# Mutating a nanobody against a DUF7662 domain-containing protein

The target was a DUF7662 domain-containing protein from Alphaproteobacteria.

Target sequence: MSVYDPLRQRLLSAMGNAICLSFSEIEGITGRPLPESARSYDEWWSNEDPLKTTHTQSKAWTTVGFKAQVNRNRKMVTFKRFDR

Starting nanobody, numbered sequentially along the chain: EVQLVESGGGLVQPGGSLRLSCAASRFASRLTWEYWVRQAPGKGLEWVSEINRRDGSTKYPDSVKGRFTISRDNAKNTLYLQMNSLRPEDTAVYYCAAVRIYYDSSGELGAAFYRGQGTLVTVSS

A model of the two together, with the target as the first chain:
Amino acid sequence: MSVYDPLRQRLLSAMGNAICLSFSEIEGITGRPLPESARSYDEWWSNEDPLKTTHTQSKAWTTVGFKAQVNRNRKMVTFKRFDR
Amino acid sequence: EVQLVESGGGLVQPGGSLRLSCAASRFASRLTWEYWVRQAPGKGLEWVSEINRRDGSTKYPDSVKGRFTISRDNAKNTLYLQMNSLRPEDTAVYYCAAVRIYYDSSGELGAAFYRGQGTLVTVSS
């Protein structure tokens, strides 16, 4: 069970090919504050191979077919499904 | 292209059981995660089970844990959902879904998503 399983469930429930969530919305979904590294570095939001990575946040969106793109200045994350 | 086709839905009384099937077309061996999701009338999609094809591990939300079991027959390229102790709130269209993890010709990570047409389960006395 991962802290980010609620985000994964929210993304799996999305009907469209894209969803944009603020940092605050993501924190509301997970019930926890984002770590400082998520706020400080784009690399925290990297789209890593879920079969290889230990980063459970990256698995939350890649295992349900999304790629994350962060805008840290706006505190927003766009999740788009990968090309079919 | 992977195609997923669900079957096995129907009308069942509370406390009853159903087994859903999801037949995958050729290339199903390339799938890496498989899911069952459902959409109750007037609601969004809800995740109800997952299986990781690499290690066989499964996960369930608390709403169905202990009642639903995901399984797979690799020889038949078929995913199953065994649903026991059904309740009226389990009424929904059930979809199978799958993700294929791949690397494109440039070496970039990709994750193709597939979903079937759905099969209706109605739980009513």
């Amino acid at each position: 069970m991962s802290v980010y399983d609620p985000l994964r469930q929210r993304l799996l429930s999305a009907m469209g090919n894209a969803i944009c969530l603020s940092f605050s919305e993501i924190e509301g979904i997970t019930g926890r504050p984002l770590p400082e590294s998520a706020r400080s570095y784009d690399e925290w939001w990297s789209n890593e191979d879920p079969l290889k990575t230990t980063h459970t946040q990256s698995k939350a969106w890649t295992t349900v077919g999304f790629k994350a793109q962060v805008n840290r200045n706006r505190k927003m994350v766009t999740f788009k499904r990968f090309d079919r | 292209e992977v195609q997923l086709v669900e079957s096995g839905g129907g009308l069942v009384q509370p406390g009853g059981s159903l087994r859903l099937s999801c037949a995958a077309s050729r290339f199903a061996s390339r799938l890496t995660w498989e899911y069952w999701v459902r959409q109750a009338p007037g609601k969004g999609l809800e995740w109800v089970s997952e299986i990781n094809r690499r290690d066989g591990s499964t996960k369930y939300p608390d709403s169905v844990k202990g009642r639903f079991t995901i399984s797979r027959d690799n020889a038949k390229n078929t995913l199953y959902l065994q649903m026991n102790s059904l309740r009226p709130e389990d009424t929904a269209v059930y979809y199978c879904a799958a993700v294929r993890i791949y690397y494109d010709s440039s070496g970039e990570l990709g994750a193709a998503f597939y979903r079937g047409q759905g099969t209706l389960v109605t739980v009513s006395s």

All structures and binding outcomes described here came from computer prediction and were not measured.

## Design 1: W33Y

W33Y was a predicted improvement on the starting nanobody and became the running best. In the binder's CDR1 loop, Trp33 had rested against the target's Pro50, Leu51 and Thr63. Tyrosine kept these contacts and added a hydrogen bond to the Pro50 backbone, so a smaller ring with a hydroxyl apparently suited this patch. Among other shifts, binder Thr32 reached target Leu51, while binder Lys59 lost its salt bridge to target Asp5.

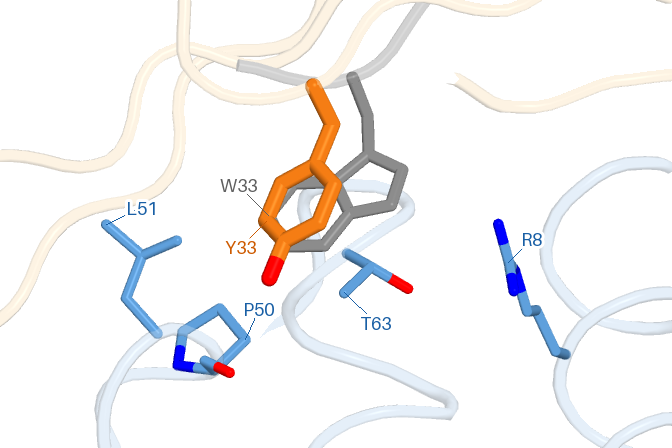
W33Y, with the old side chain in gray, the new one in orange, and target Arg8, Pro50, Leu51 and Thr63 in blue. Only one of the repeated predictions is pictured each time, with dashes for its possible hydrogen bonds; the text follows the consensus of the predictions, so the two can differ.

## Design 2: T32Q and I101V

Modelled against the target, T32Q with I101V showed a large loss in affinity. Binder Thr32 had touched target Leu51, and Ile101 in CDR3 had lain against the neighbouring Pro50. A longer polar side chain and a shorter hydrophobic one may have covered this loop poorly, but no reliable complex emerged to confirm it.

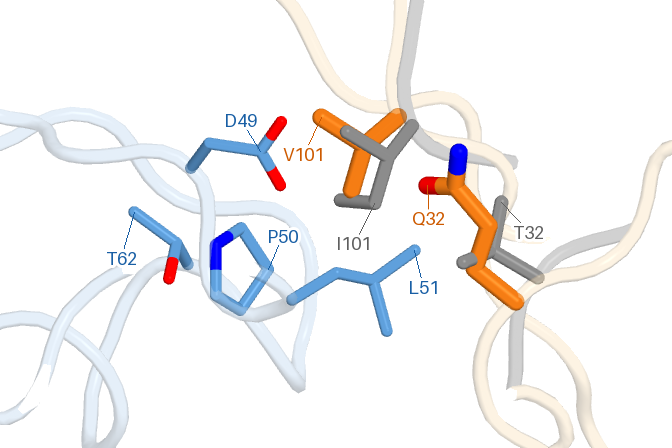
I101V and T32Q beside target Asp49, Pro50, Leu51 and Thr62.

## Design 3: Y35D, I101L and F113E

Introduced together, Y35D, I101L and F113E severely compromised predicted affinity. Binder Tyr35 had hydrogen-bonded to the target's Thr63 backbone, Ile101 had met target Pro50, and Phe113 had covered target Leu12 and Val64. The variant could not be placed with confidence. Putting acids beside a largely nonpolar surface was plausibly costly, although no mutation could be blamed individually.

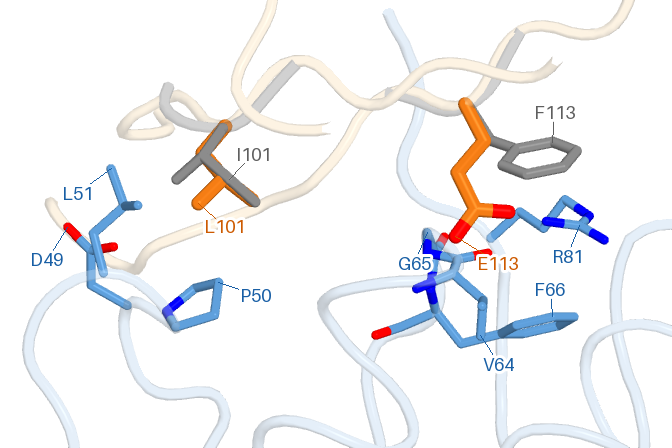
F113E and I101L laid onto the earlier design's pose, near target Pro50, Leu51, Val64 and Arg81.

## Design 4: R54S, I101V and G110Q

In silico, R54S, I101V and G110Q were expected to lower affinity. Ser54 in the binder's CDR2 still touched target Leu51, and Val101 still met target Pro50. Binder position 110 traded a faint contact with target Phe82 for one with Lys67. However, binder Tyr33 lost its hydrogen bond and its contact with Leu51, suggesting a looser hold on that target loop.

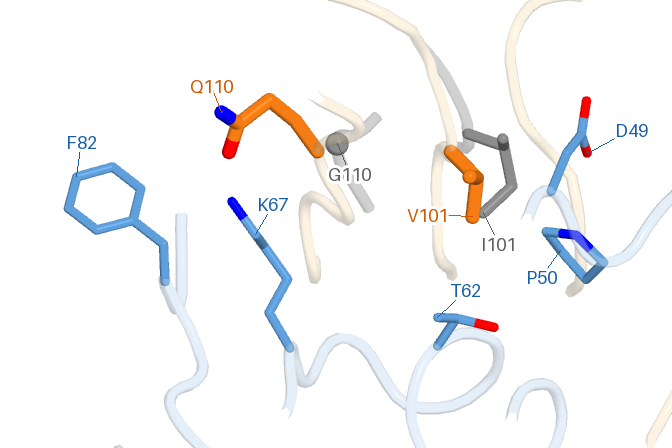
I101V and G110Q with target Asp49, Pro50, Lys67 and Phe82.

## Design 5: E50D and Y114F

E50D with Y114F was a large predicted regression from the running best. The shorter acid in CDR2 preserved the salt bridge to target Arg8, and binder Phe114 grazed target Arg84, where tyrosine had made no lasting contact. Neither change readily explained the drop. The cost may have been indirect, since hydrogen bonds from binder Tyr33, Leu45 and Trp47 to the target disappeared.

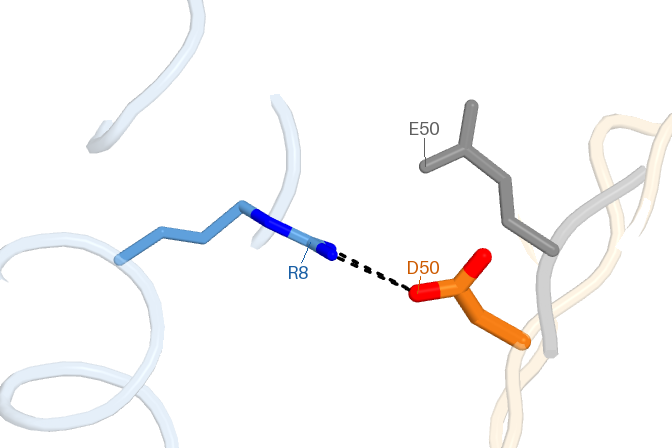
E50D next to target Arg8.

## Design 6: E34L, Y102W and A112P

The variant carrying E34L, Y102W and A112P showed a computed gain in affinity and became the running best. Binder position 34 had no steady target contact before or after. In CDR3, Trp102 gave up tyrosine's hydrogen bond to the target's Asp83 backbone and leaned on Arg84. Pro112 also settled against Arg84, which alanine had only brushed.

Binder Ala111 gained a backbone-to-backbone hydrogen bond with that arginine, and Ile101 reached target Leu51, though Tyr33 lost its hydrogen bond. Proline restricts backbone motion and may have steadied CDR3, but the credit belonged to the combination.

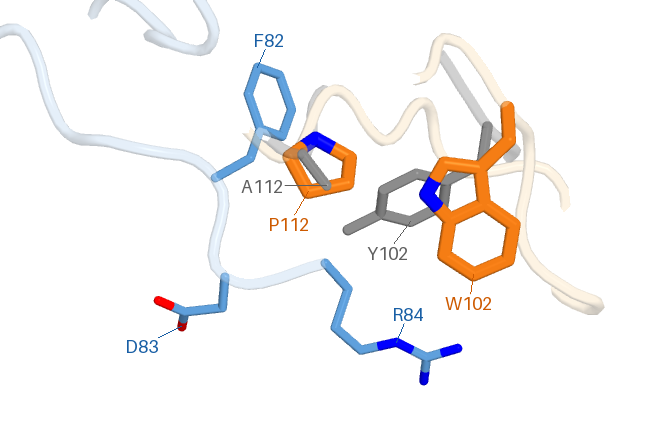
Y102W and A112P beside target Phe82, Asp83 and Arg84.

## Design 7: T32P

With T32P in the binder, predicted affinity was roughly conserved, and the mutation was not carried forward. Proline sat against target Leu51 as threonine had, suggesting that this contact needed no hydroxyl. Elsewhere, gains and losses around target Leu12, Val64 and Arg84 may have balanced out.

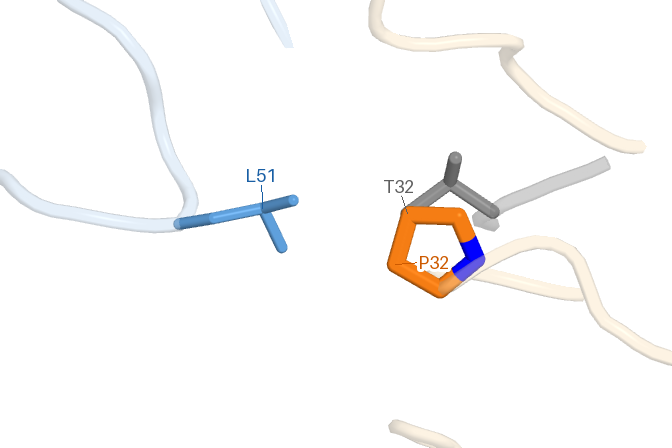
T32P next to target Leu51.

## Design 8: T32E, P112A and F113Y

The prediction for T32E, P112A and F113Y was sharply lower affinity. The original binder residues had touched target Leu51, Arg84 and Leu12, respectively. This design put a charge beside one leucine and a hydroxyl beside the other, while removing the proline. Any of these could have hurt, and the modelled complex was too uncertain to separate them.

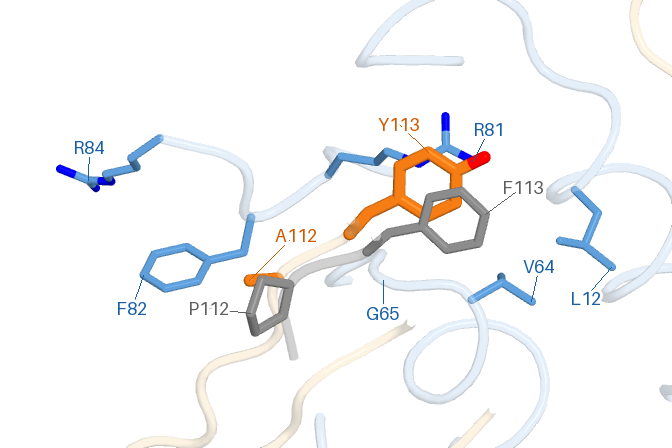
F113Y and P112A with target Leu12, Val64, Arg81 and Arg84.

## Design 9: G110V

G110V was a predicted step back from the running best. Like glycine, valine only skimmed the target around Phe82, but binder Trp102 and Ala111 both lost their interactions with target Arg84. Glycine permits backbone shapes that branched valine disfavors, so its value may have lain in letting CDR3 bend.

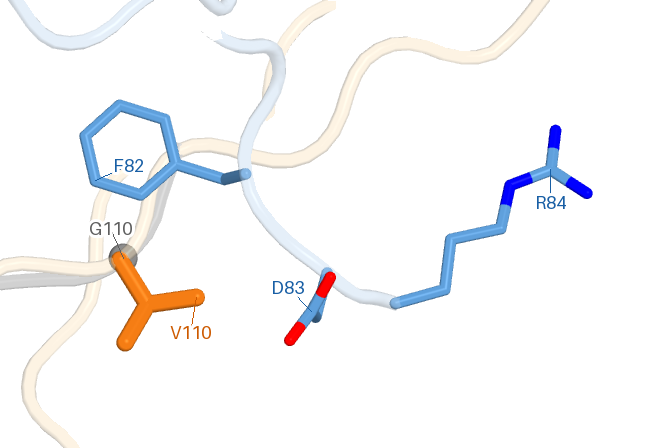
G110V beside target Phe82, Asp83 and Arg84.

## Design 10: A111H

Against the target, A111H showed a large computed loss in affinity. Binder Ala111 had rested on target Phe82, and histidine reached further, to Thr62, Phe66 and Lys67. Yet the backbone hydrogen bond to target Arg84 vanished, as did Trp102's contact there. The bulkier side chain probably displaced the loop, a reminder that more contacts need not mean a better fit.

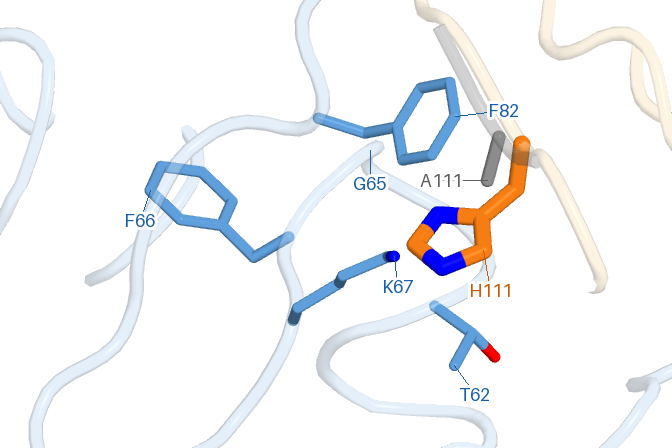
A111H among target Thr62, Phe66, Lys67 and Phe82.

## Design 11: P112Q and F113Y

Placed in the binder, P112Q and F113Y left predicted affinity badly compromised. Pro112 had lain against target Arg84 and Phe113 against target Leu12, and their replacements yielded no trustworthy arrangement. As in design 8, the proline went just as the hydroxyl arrived, so either could have been responsible.

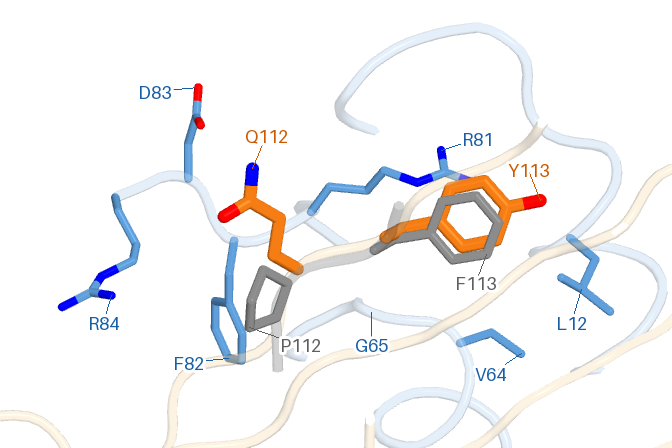
F113Y and P112Q near target Leu12, Val64, Phe82 and Arg84.

## Design 12: E50N and S57T

In silico, E50N and S57T were expected to raise affinity, and this design became the running best. Binder Glu50 had formed a salt bridge with target Arg8, which neutral asparagine hardly reached. Position 57, also in CDR2, made no steady contact as serine or threonine.

The new contacts lay elsewhere. Binder Tyr35 met target Val64, while Tyr114 and a backbone hydrogen bond from Phe113 took over from Trp102 and Ala111 at target Arg84. One interpretation is that the salt bridge had not repaid the cost of stripping water from the acid, though neither mutation was tested alone.

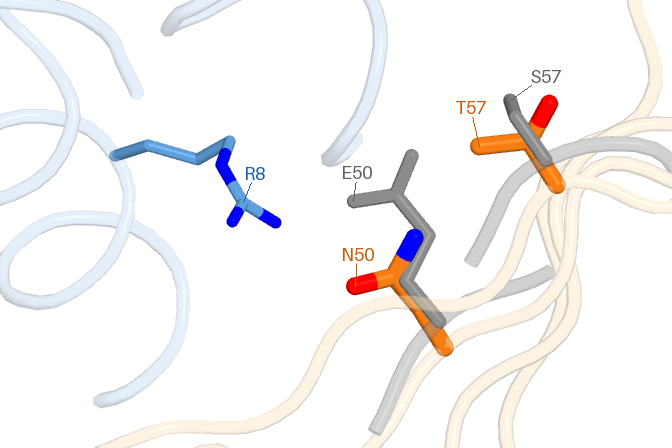
E50N and S57T with target Arg8.

## Design 13: Y33T and V99Q

Y33T with V99Q fell far behind the running best in the prediction. Binder Tyr33 had covered target Pro50 and Thr63, while Val99 sat on target Val64 and Gly65. No dependable structure emerged, but losing a ring and adding a polar amide plausibly weakened these adjoining nonpolar contacts.

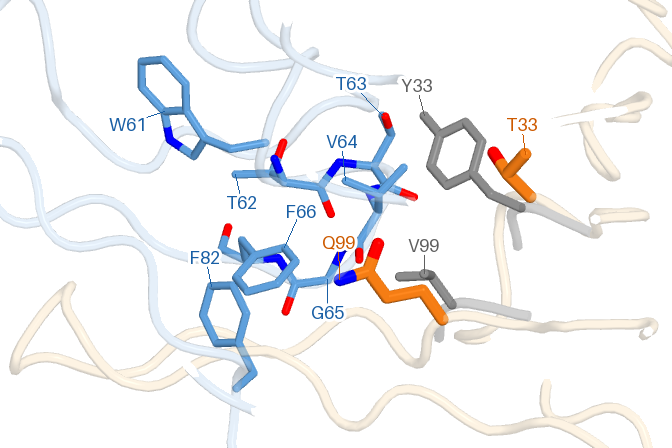
V99Q and Y33T laid onto the earlier design's pose, near target Thr62, Thr63, Val64 and Gly65.

## Design 14: Y35P and G110L

The variant with Y35P and G110L suffered a steep loss in modelled affinity. Binder Tyr35 had touched target Leu12 and Val64 and hydrogen-bonded to the Thr63 backbone, whereas Gly110 only grazed target Phe82. Proline cannot supply that bond and tends to disrupt strands, and leucine may have constrained CDR3. With the binder's placement unresolved, both explanations remained inferences.

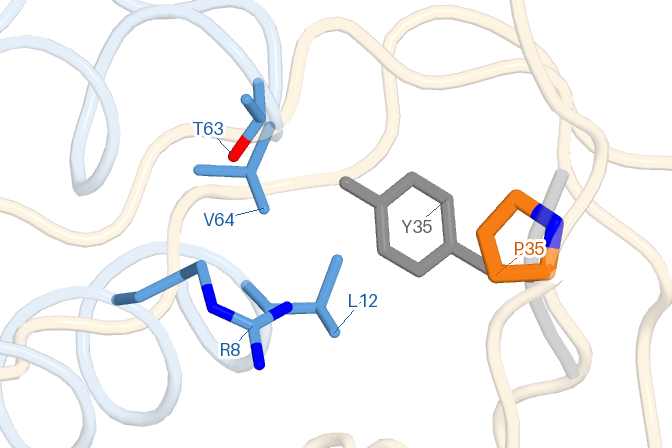
Y35P laid onto the earlier design's pose, with target Arg8, Leu12, Thr63 and Val64.

## Design 15: A111R

Introduced alone, A111R greatly weakened predicted affinity. Binder Ala111 had fitted against target Phe82, and arginine produced no convincing complex. Together with the histidine result, this suggested limited room. Repulsion from the target's nearby Lys67 and Arg81 might have added to the cost.

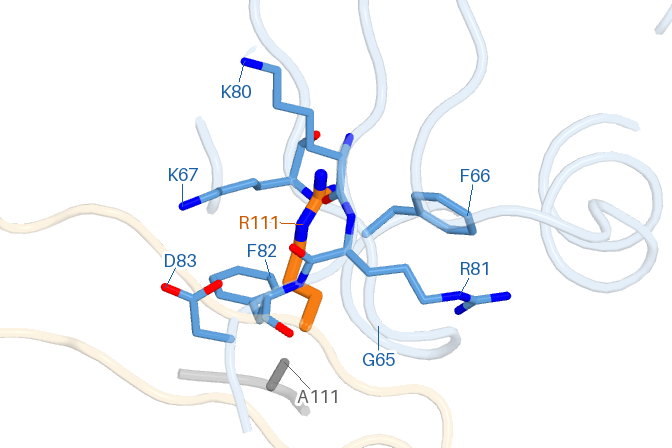
A111R laid onto the earlier design's pose, beside target Lys67, Lys80, Arg81 and Phe82.

## Design 16: T32L, V99I and P112R

T32L, V99I and P112R were predicted to lower affinity drastically. Binder Thr32 had met target Leu51, Val99 had met Val64 and Gly65, and Pro112 had met Arg84. Each replacement was larger, and the last set a positive charge beside a target arginine. Crowding or repulsion was plausible, but the new contacts could not be established.

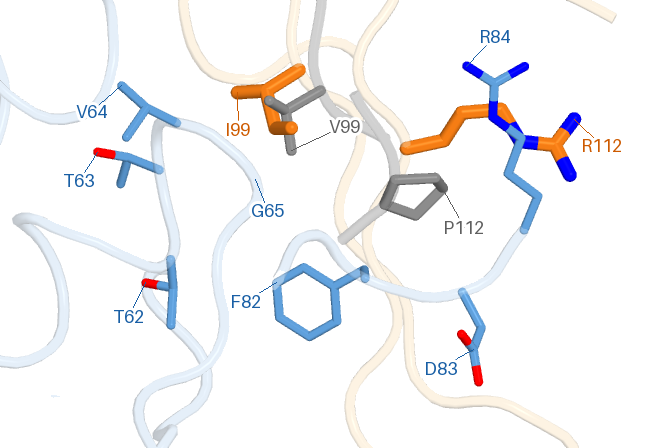
V99I and P112R near target Val64, Gly65, Phe82 and Arg84.

## Design 17: I101V

I101V on its own was a major predicted regression from the running best. Binder Ile101 had spanned target Pro50 and Leu51, and trimming one carbon left no well-defined binding mode. Isoleucine's reach therefore seemed important. Valine had still touched Pro50 in design 4, a milder loss, so the size of the penalty probably depended on the surrounding sequence.

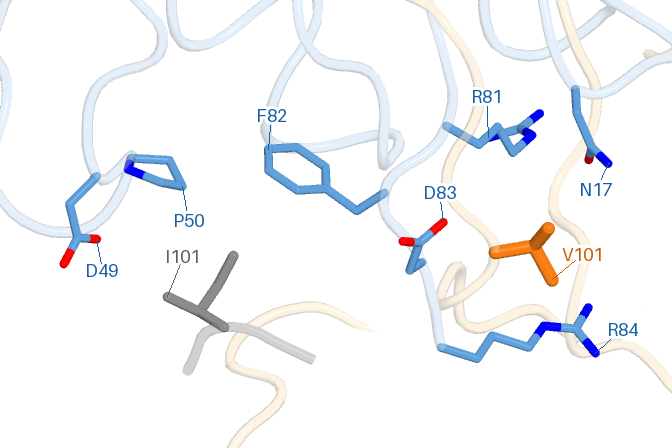
I101V laid onto the earlier design's pose, with target Asp49, Pro50, Phe82 and Arg84.

## Design 18: N50R, N52T and Y114W

Modelled against the target, N50R, N52T and Y114W brought a large loss in affinity. The binder shifted, and none of the new side chains held a steady contact. Asn50's light touch on target Arg8 and Tyr114's contact with target Arg84 were gone, while position 52 had none to lose. Binder Tyr35, Leu45 and Trp47 also slipped off target Val64, Ser13 and Leu12. Placing an arginine near Arg8 may have contributed.

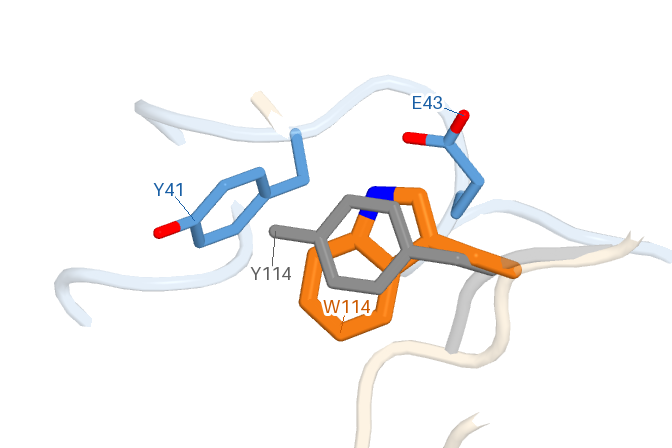
Y114W with the old binder laid onto the new pose, near target Tyr41 and Glu43.

## The overall best

Design 12 was the overall best, carrying W33Y, E34L, E50N, S57T, Y102W and A112P. It was predicted to be far better than the starting nanobody, with moderate confidence in its interface.

Its sequence: EVQLVESGGGLVQPGGSLRLSCAASRFASRLTYLYWVRQAPGKGLEWVSNINRRDGTTKYPDSVKGRFTISRDNAKNTLYLQMNSLRPEDTAVYYCAAVRIWYDSSGELGAPFYRGQGTLVTVSS

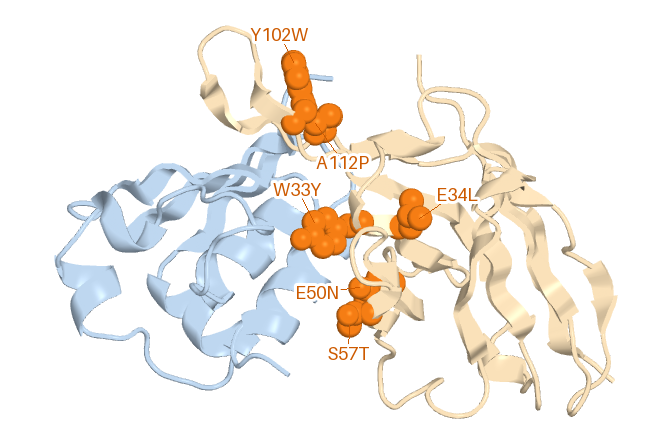
The final complex, with the target in pale blue, the binder in pale orange and side chains that differ from the start as orange spheres.

## What this target wants from a binder

The predictions favored close packing around the target's Pro50 and Leu51. On the binder, that meant tyrosine over tryptophan at 33 and isoleucine over valine at 101, with either threonine or proline tolerated at 32. Binder Tyr103 hydrogen-bonded to the adjacent Asp49, though it was never varied.

The target's helical surface around Leu12 and Val64 was covered by aromatic and aliphatic binder residues: Tyr35, Val99 and Phe113, alongside the unmutated framework residues Val37, Leu45 and Trp47. Every design altering 35, 99 or 113 fared far worse, although each carried other mutations. A salt bridge to target Arg8 appeared dispensable, since the best design had neutral Asn50.

At the target's Phe82 and Arg84, the predictions favored a compact stretch of CDR3, with Gly110, a small Ala111 and, less certainly, Pro112 followed by the rings of Phe113 and Tyr114. They argued most directly against adding bulk at 110 or 111 or shortening Ile101, and more tentatively against putting charged or polar groups into the nonpolar contacts.